# Changes to a nanobody against a Weissella minor DUF3467 protein

The target was a DUF3467 domain-containing protein from Weissella minor, possibly a single domain of it. Its modelled site combined a largely hydrophobic strand surface, an acidic loop and a helical face.

Target sequence: MGMKIEKTTQFSADLKIDEESTSFVTFSGTVDADGKPNVNFYISDMAIYMAHTNEFMSAFTKFQSEVFDYSNEMLKKETPSKEA

The starting binder, a 124-residue nanobody: QVQLVESGGGLVQAGDSLRVSCAGSGFFSDFNRMGWFRQAPGKEREFVASISRRGRTDYADSVRGRFTISRDNAESMMYLQMNSLKPEDTAVYYCAAMSLVMFSPRSESAYDYWGQGTQVTVSS

Predicted structure:
Amino acid sequence: MGMKIEKTTQFSADLKIDEESTSFVTFSGTVDADGKPNVNFYISDMAIYMAHTNEFMSAFTKFQSEVFDYSNEMLKKETPSKEA
Amino acid sequence: QVQLVESGGGLVQAGDSLRVSCAGSGFFSDFNRMGWFRQAPGKEREFVASISRRGRTDYADSVRGRFTISRDNAESMMYLQMNSLKPEDTAVYYCAAMSLVMFSPRSESAYDYWGQGTQVTVSS
């Protein structure tokens, strides 16, 4: 059988207290060749996270929307028909 | 609870000046960056200007040199001084605030809190 080239789209964002600080949360996401989304976060400073949980939830919702919107648009244009 | 309220809009003639204000409550001094956006009828809302907690400013090319953003954390106020107004500046002007940094400050997605807007109309 022939070669199949698969592509994965990567998403990332750093969440910071201000423009000069290091991030206290990192968001990551992927959309694979089949359009399947995946979204994760990693908390690098728990004390800052605990002080800003409402803002974290708002930021994560926005990040998720970016990944899921990309997945939805990809699925509208193309649906892989391999093992259905 | 954070609330942002714009004021100072009105009807002016081309070439006039106008200052719009944004009054904040709650955690005003904690906002990393605040900004002004505007929306003309039938158009998408667009970035106008922003100012960081430390006073660093950014302006859209269309207003640079004519508009000045400023921020008074002690009085919980932000201002936009609009000089040399043009009919193209006619829009509803919204103030916005960014609590944490994640997206570009020119993007609407970067801002967590929004006012309800004030109308600025510039007649020719």

All structures and binding outcomes here were computed, not measured. Numbering runs sequentially along each chain and follows no antibody scheme. Each trial changed the best binder so far, called the parent sequence, within its recognition loops, CDR1 to CDR3.

1. The change p.Arg53Lys altered CDR2 of the starting design, whose placement on the target was too uncertain to assign contacts. With lysine swapped in, the binder ended up with about the same predicted affinity, and the parent sequence stayed. Placement remained uncertain, so this exchange of positive side chains revealed little about either.

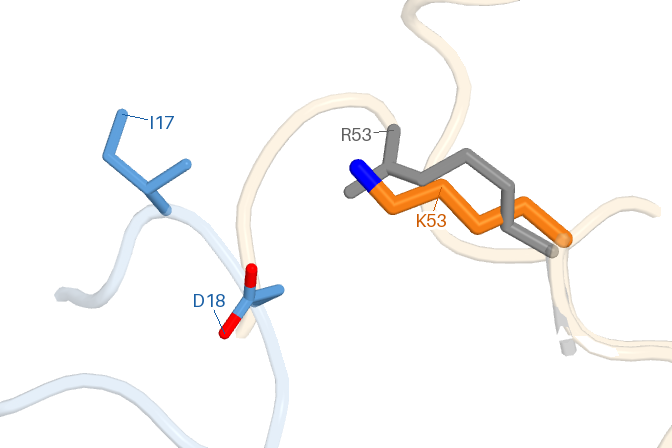
Binder change p.Arg53Lys is shown with the old side chain gray, the new one orange, and target Ile17 and Asp18 blue. Throughout, dashed lines are the polar contacts of just the one model drawn; only those that persist from model to model count as bonds in the text.

2. In CDR3, p.Met98Ala shortened a methionine that likewise had no assignable contacts. The sequence containing it was predicted to bind far more tightly and became the parent sequence. Ala98 made no consistent contact with the target, so the benefit was probably indirect, perhaps from letting CDR3 settle into a suitable shape.

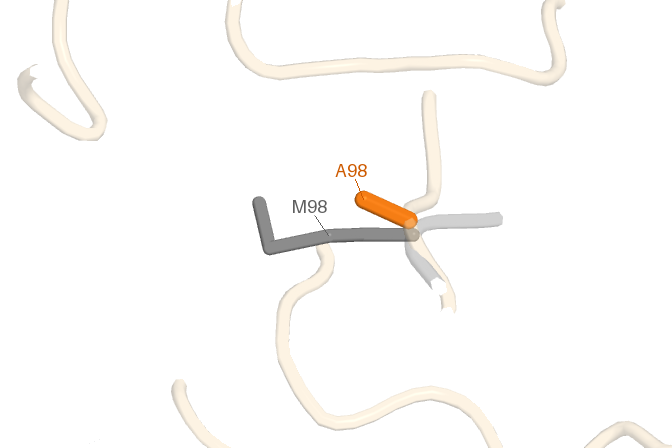
Binder change p.Met98Ala is shown with no target residue near enough to draw.

3. The change p.Asn32Ala removed a CDR1 amide that hydrogen-bonded to the target's Ile17 backbone and rested against Asp18. Introduced into the binder, it gave a greatly improved predicted affinity and was kept. Ala32 only grazed those residues, but binder Arg53 gained a hydrogen bond to the Ile17 backbone and a salt bridge with Asp18. The smaller residue apparently made room for a better partner for the acidic loop.

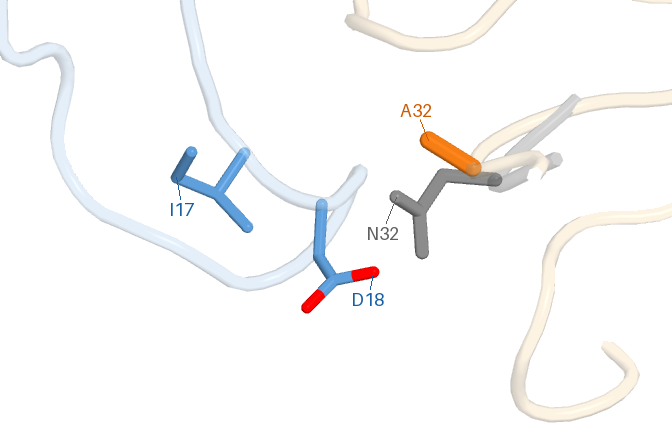
Binder change p.Asn32Ala is shown beside target Ile17 and Asp18.

4. In CDR1, p.Arg33Lys replaced an arginine salt-bridged to target Glu19. The prediction marked it as probably a worse binder, and it was dropped. Lysine scarcely reached Glu19, and binder Leu100 lost contact with target His52. Charge alone seemed insufficient without arginine's reach and broad guanidinium group.

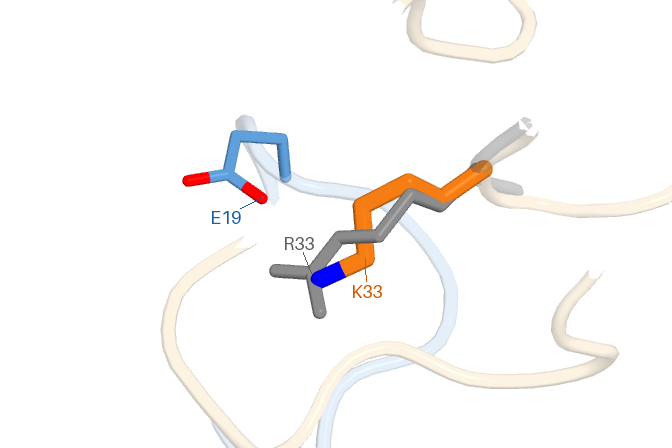
Binder change p.Arg33Lys is shown beside target Glu19.

5. The change p.Leu100Glu replaced a CDR3 leucine nestled among target Leu15, Ile17, Phe24, His52 and Glu55. The variant's computed affinity decreased sharply, and leucine stayed. The binder could no longer be placed reliably, plausibly because burying a carboxylate in a greasy patch beside Glu55 would be costly.

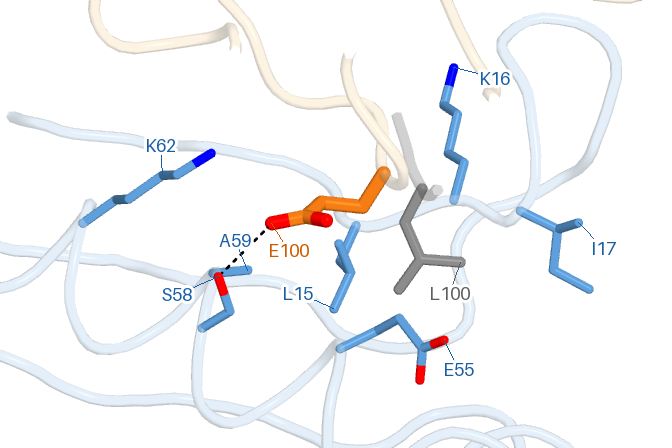
Binder change p.Leu100Glu is shown with target residues including Leu15, Ile17 and Glu55.

6. With p.Arg53Tyr, an aromatic ring replaced the arginine that held the target's Ile17 backbone and Asp18. The swap left a weaker predicted binder and was discarded. Tyr53 found no stable contact, suggesting that a rigid, neutral ring could not stand in for a flexible cation.

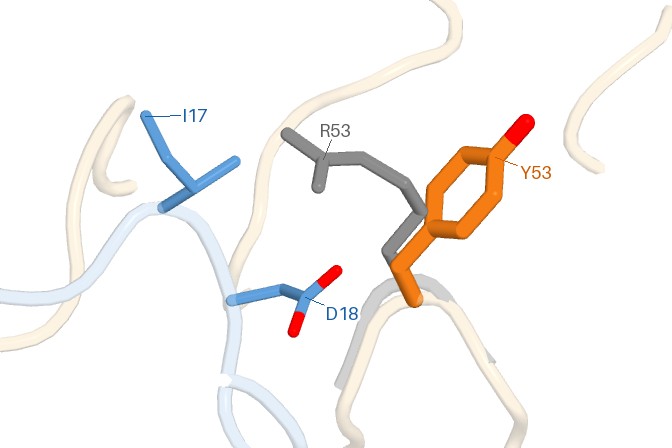
Binder change p.Arg53Tyr is shown beside target Ile17 and Asp18.

7. The change p.Leu100Gln put a neutral amide where leucine met the target patch around Leu15, Ile17 and Phe24. This sequence was predicted to bind more loosely and was not kept. Gln100 retained only target Leu15 and Glu55. Binder Ser52 gained a hydrogen bond to target Glu20, while binder Arg53 lost its bond to the Ile17 backbone. Together with the glutamate result, this suggested that polarity suited the patch poorly, and negative charge still less.

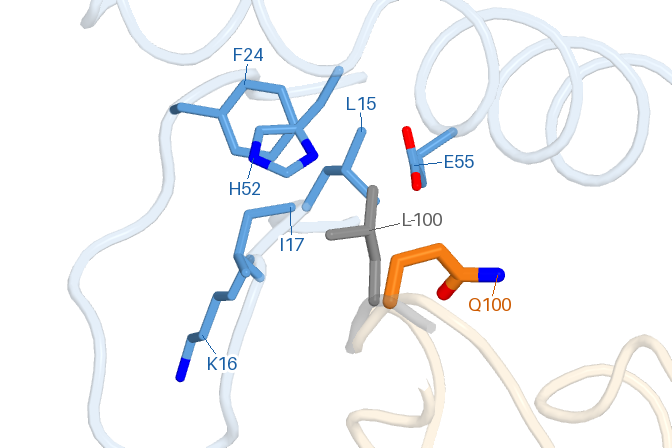
Binder change p.Leu100Gln is shown with target residues including Leu15, Phe24 and Glu55.

8. In CDR3, p.Tyr111Glu replaced a tyrosine whose backbone hydrogen-bonded to target Lys62. Its introduction severely compromised predicted affinity, so tyrosine stayed. No dependable binding arrangement emerged. A backbone contact did not explain such sensitivity, though the ring may have supported the loop's fold.

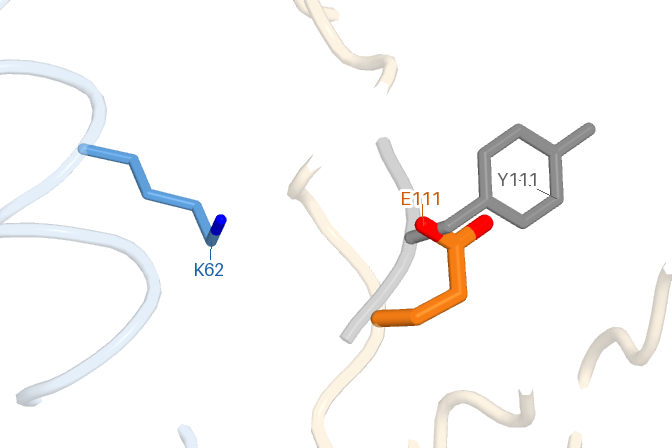
Binder change p.Tyr111Glu is shown beside target Lys62.

9. The change p.Met102Phe enlarged a CDR3 residue lying against target Ala13, Leu15, Phe27 and Ala59. It was scored as probably neutral for predicted binding, and the parent sequence stood. Phe102 kept the same partners, so this hydrophobic surface seemed tolerant of shape. Binder Phe103 gained contact with target Glu66, while binder Arg53 lost its hydrogen bond to target Ile17.

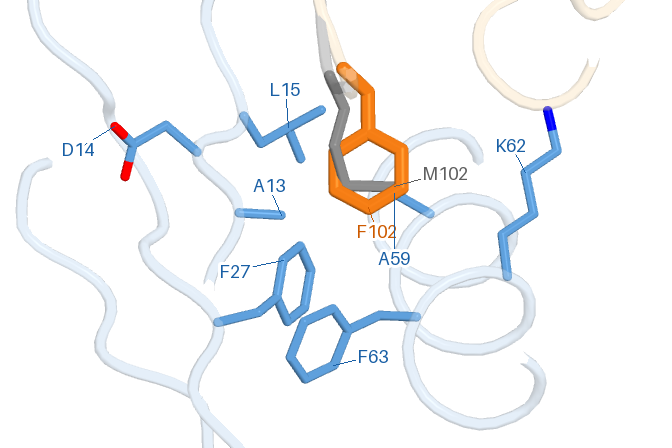
Binder change p.Met102Phe is shown with target residues including Ala13, Leu15, Phe27 and Ala59.

10. The pair p.Arg53Tyr + p.Ser99Gly changed the arginine bound to target Ile17 and Asp18, and a CDR3 serine resting on target Glu55. The variant's modelled affinity decreased steeply, and neither change was kept. Tyr53 had no lasting contact, and Gly99 merely brushed target Ile17. The loss exceeded that from tyrosine alone, so glycine probably added a cost, perhaps by loosening CDR3.

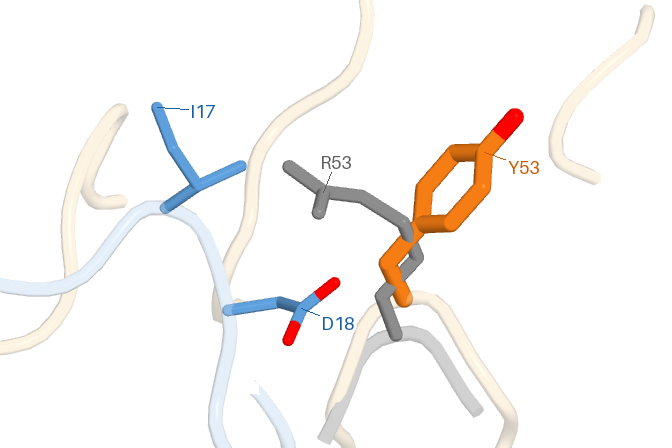
Binder change p.Arg53Tyr from this pair is shown beside target Ile17 and Asp18.

11. In CDR3, p.Ser109Asn altered another residue whose backbone hydrogen-bonded to target Lys62. With this swap, the design was predicted to bind much like the parent sequence, which was retained. Asn109 kept that bond and added one to target Glu66, while binder Leu100 lost contact with target His52. The new bond may have done little more than replace bonds to water.

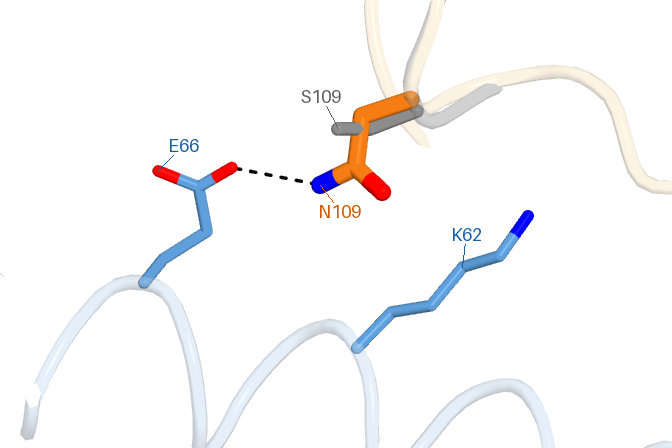
Binder change p.Ser109Asn is shown beside target Lys62 and Glu66.

12. The change p.Arg53Asn put a short amide in place of the arginine engaging target Ile17 and Asp18. The resulting sequence bound more loosely in the model and was set aside. Asn53 hardly met Asp18, although binder Ala32 now leaned against it. As with tyrosine, losing the salt bridge and backbone hydrogen bond was the likely cost.

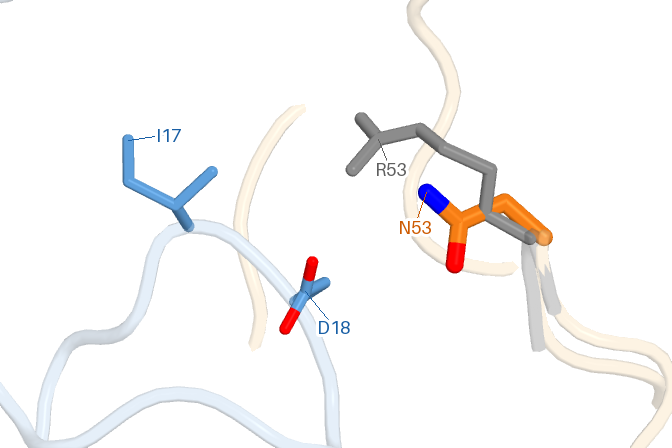
Binder change p.Arg53Asn is shown beside target Ile17 and Asp18.

13. With p.Tyr111Pro, proline replaced the tyrosine linked through its backbone to target Lys62. Once introduced, it compromised predicted affinity and was rejected. The hydrogen bond survived, leaving the loss unexplained by contacts. Both replacements at this position were consistent with a structural role for tyrosine.

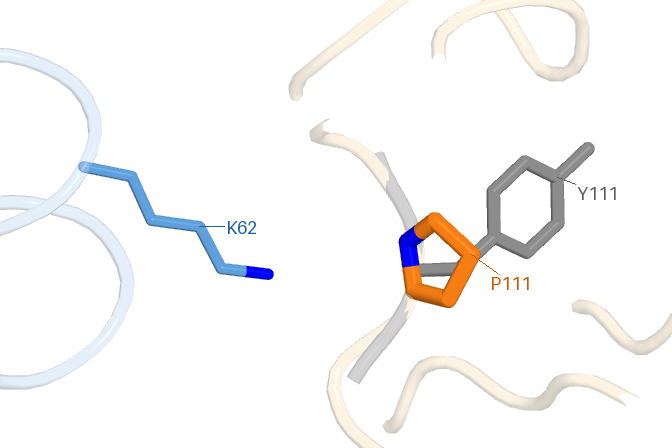
Binder change p.Tyr111Pro is shown beside target Lys62.

14. The pair p.Ser99His + p.Met102Leu changed the serine against target Glu55 and the methionine against target Ala13, Leu15, Phe27 and Ala59. The prediction marked it as probably a better binder, and it became the parent sequence. His99 still lay on Glu55, while Leu102 traded Ala13 for target Lys62 and kept the rest. Histidine's broader surface or leucine's lower flexibility might have helped, but neither was tested alone.

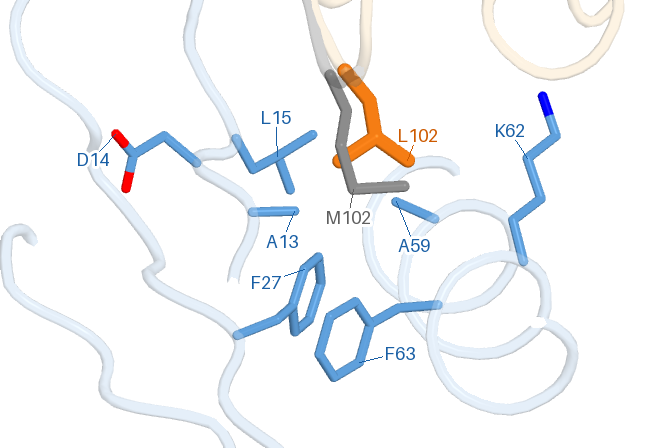
Binder change p.Met102Leu is shown with target residues including Leu15, Phe27, Ala59 and Lys62.

15. In CDR3, p.Val101Tyr enlarged a valine that shared a backbone-to-backbone hydrogen bond with target Lys16 and sat against Lys16, Asp18 and Glu19. The variant's predicted affinity decreased greatly, and valine stayed. Tyr101 preserved all those contacts, so they did not explain the result. The large ring may have strained the fit beside the target loop.

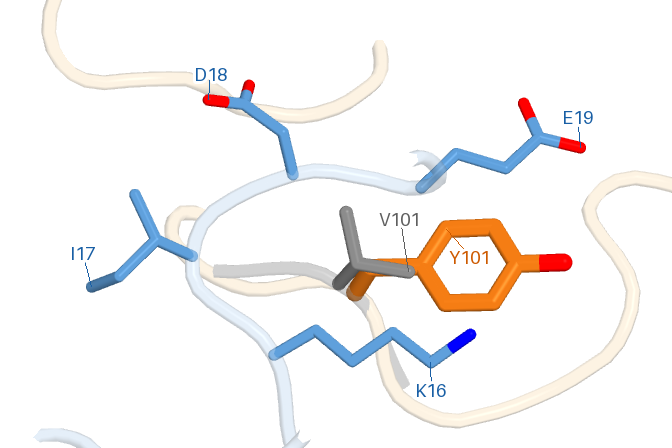
Binder change p.Val101Tyr is shown beside target Lys16, Ile17, Asp18 and Glu19.

16. The pair p.Val101Gln + p.Asp112Leu replaced that same valine and a CDR3 aspartate salt-bridged to target Lys62. With both swapped in, the design ended up a far weaker predicted binder and was dropped. Its position on the target became uncertain. A disturbed fit at the loop, the missing negative charge, or both could have been responsible.

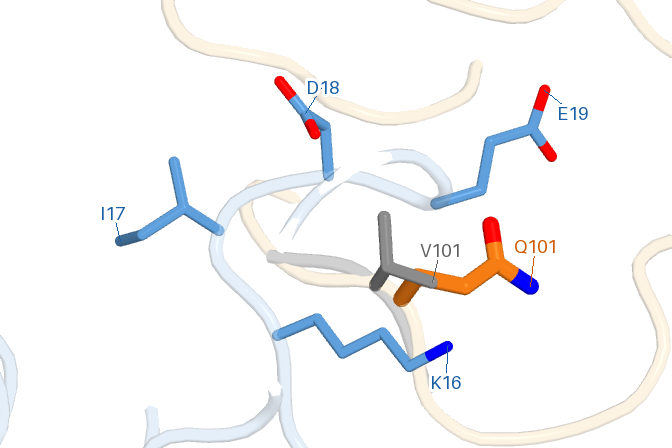
Binder change p.Val101Gln is shown beside target Lys16, Ile17, Asp18 and Glu19.

17. The pair p.Ser52Thr + p.Asp112His changed a CDR2 serine touching target Glu19 and the aspartate paired with target Lys62. The sequence containing both was predicted to bind much more loosely and was discarded. Thr52 still met Glu19, but His112 only skimmed target Ser58 and Lys62, and binder Leu102 lost its Lys62 contact. The broken salt bridge was a plausible cause, although threonine's share could not be separated.

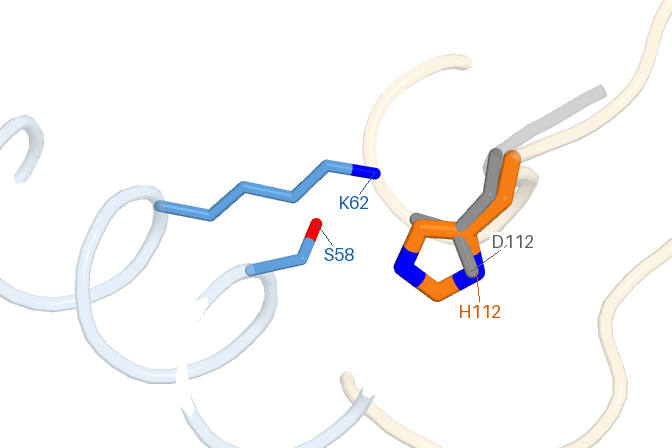
Binder change p.Asp112His is shown beside target Ser58 and Lys62.

18. In CDR3, p.Phe103Met replaced a ring seated against target Ala13, Lys62 and Phe63. Introduced into the binder, it lowered computed affinity and was not kept. Met103 held on to Lys62 alone, suggesting that a broad ring was better at spanning the strand and helix.

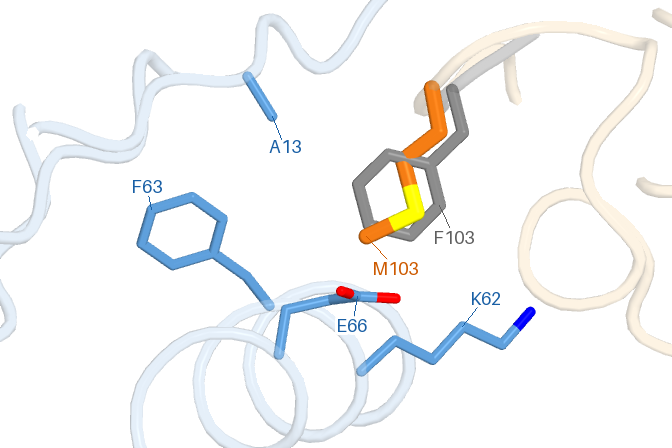
Binder change p.Phe103Met is shown beside target Ala13, Lys62, Phe63 and Glu66.

The best design came from trial 14 and carried p.Asn32Ala + p.Met98Ala + p.Ser99His + p.Met102Leu. It was predicted to bind far better than the start, with a confidently modelled interface.

Its sequence: QVQLVESGGGLVQAGDSLRVSCAGSGFFSDFARMGWFRQAPGKEREFVASISRRGRTDYADSVRGRFTISRDNAESMMYLQMNSLKPEDTAVYYCAAAHLVLFSPRSESAYDYWGQGTQVTVSS

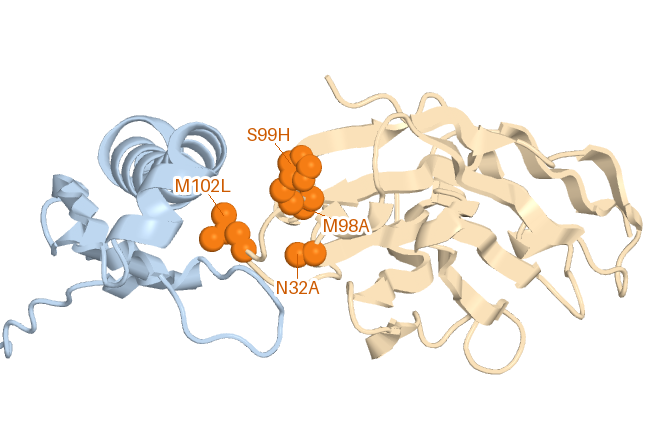
The final complex is shown with the target pale blue, the binder pale orange, and side chains that differ from the start as orange spheres.

Against this target, the predictions favored a hydrophobic CDR3 center flanked by complementary charges. Binder Leu100, Leu102 and Phe103 covered the strand and helix surface around target Leu15, Phe24, Phe27 and Phe63. Leucine suited position 100 and an aromatic ring suited 103, while 102 accepted several nonpolar shapes. Compact binder Val101 paired its backbone with target Lys16.

On one flank, binder Arg33, Arg53 and the untested Arg54 engaged the target's acidic loop from Asp18 to Glu20. On the other, binder Asp112 and the backbones of Ser109 and Tyr111 held target Lys62. The largest predicted gains came from alanines at binder positions 32 and 98, which themselves made little or no contact.

The predictions argued against polar residues at binder position 100, bulk at 101, replacing Arg33 or Arg53 once they were engaged, and replacing Tyr111. They also favored keeping the negative charge at 112, though that evidence came only from paired changes.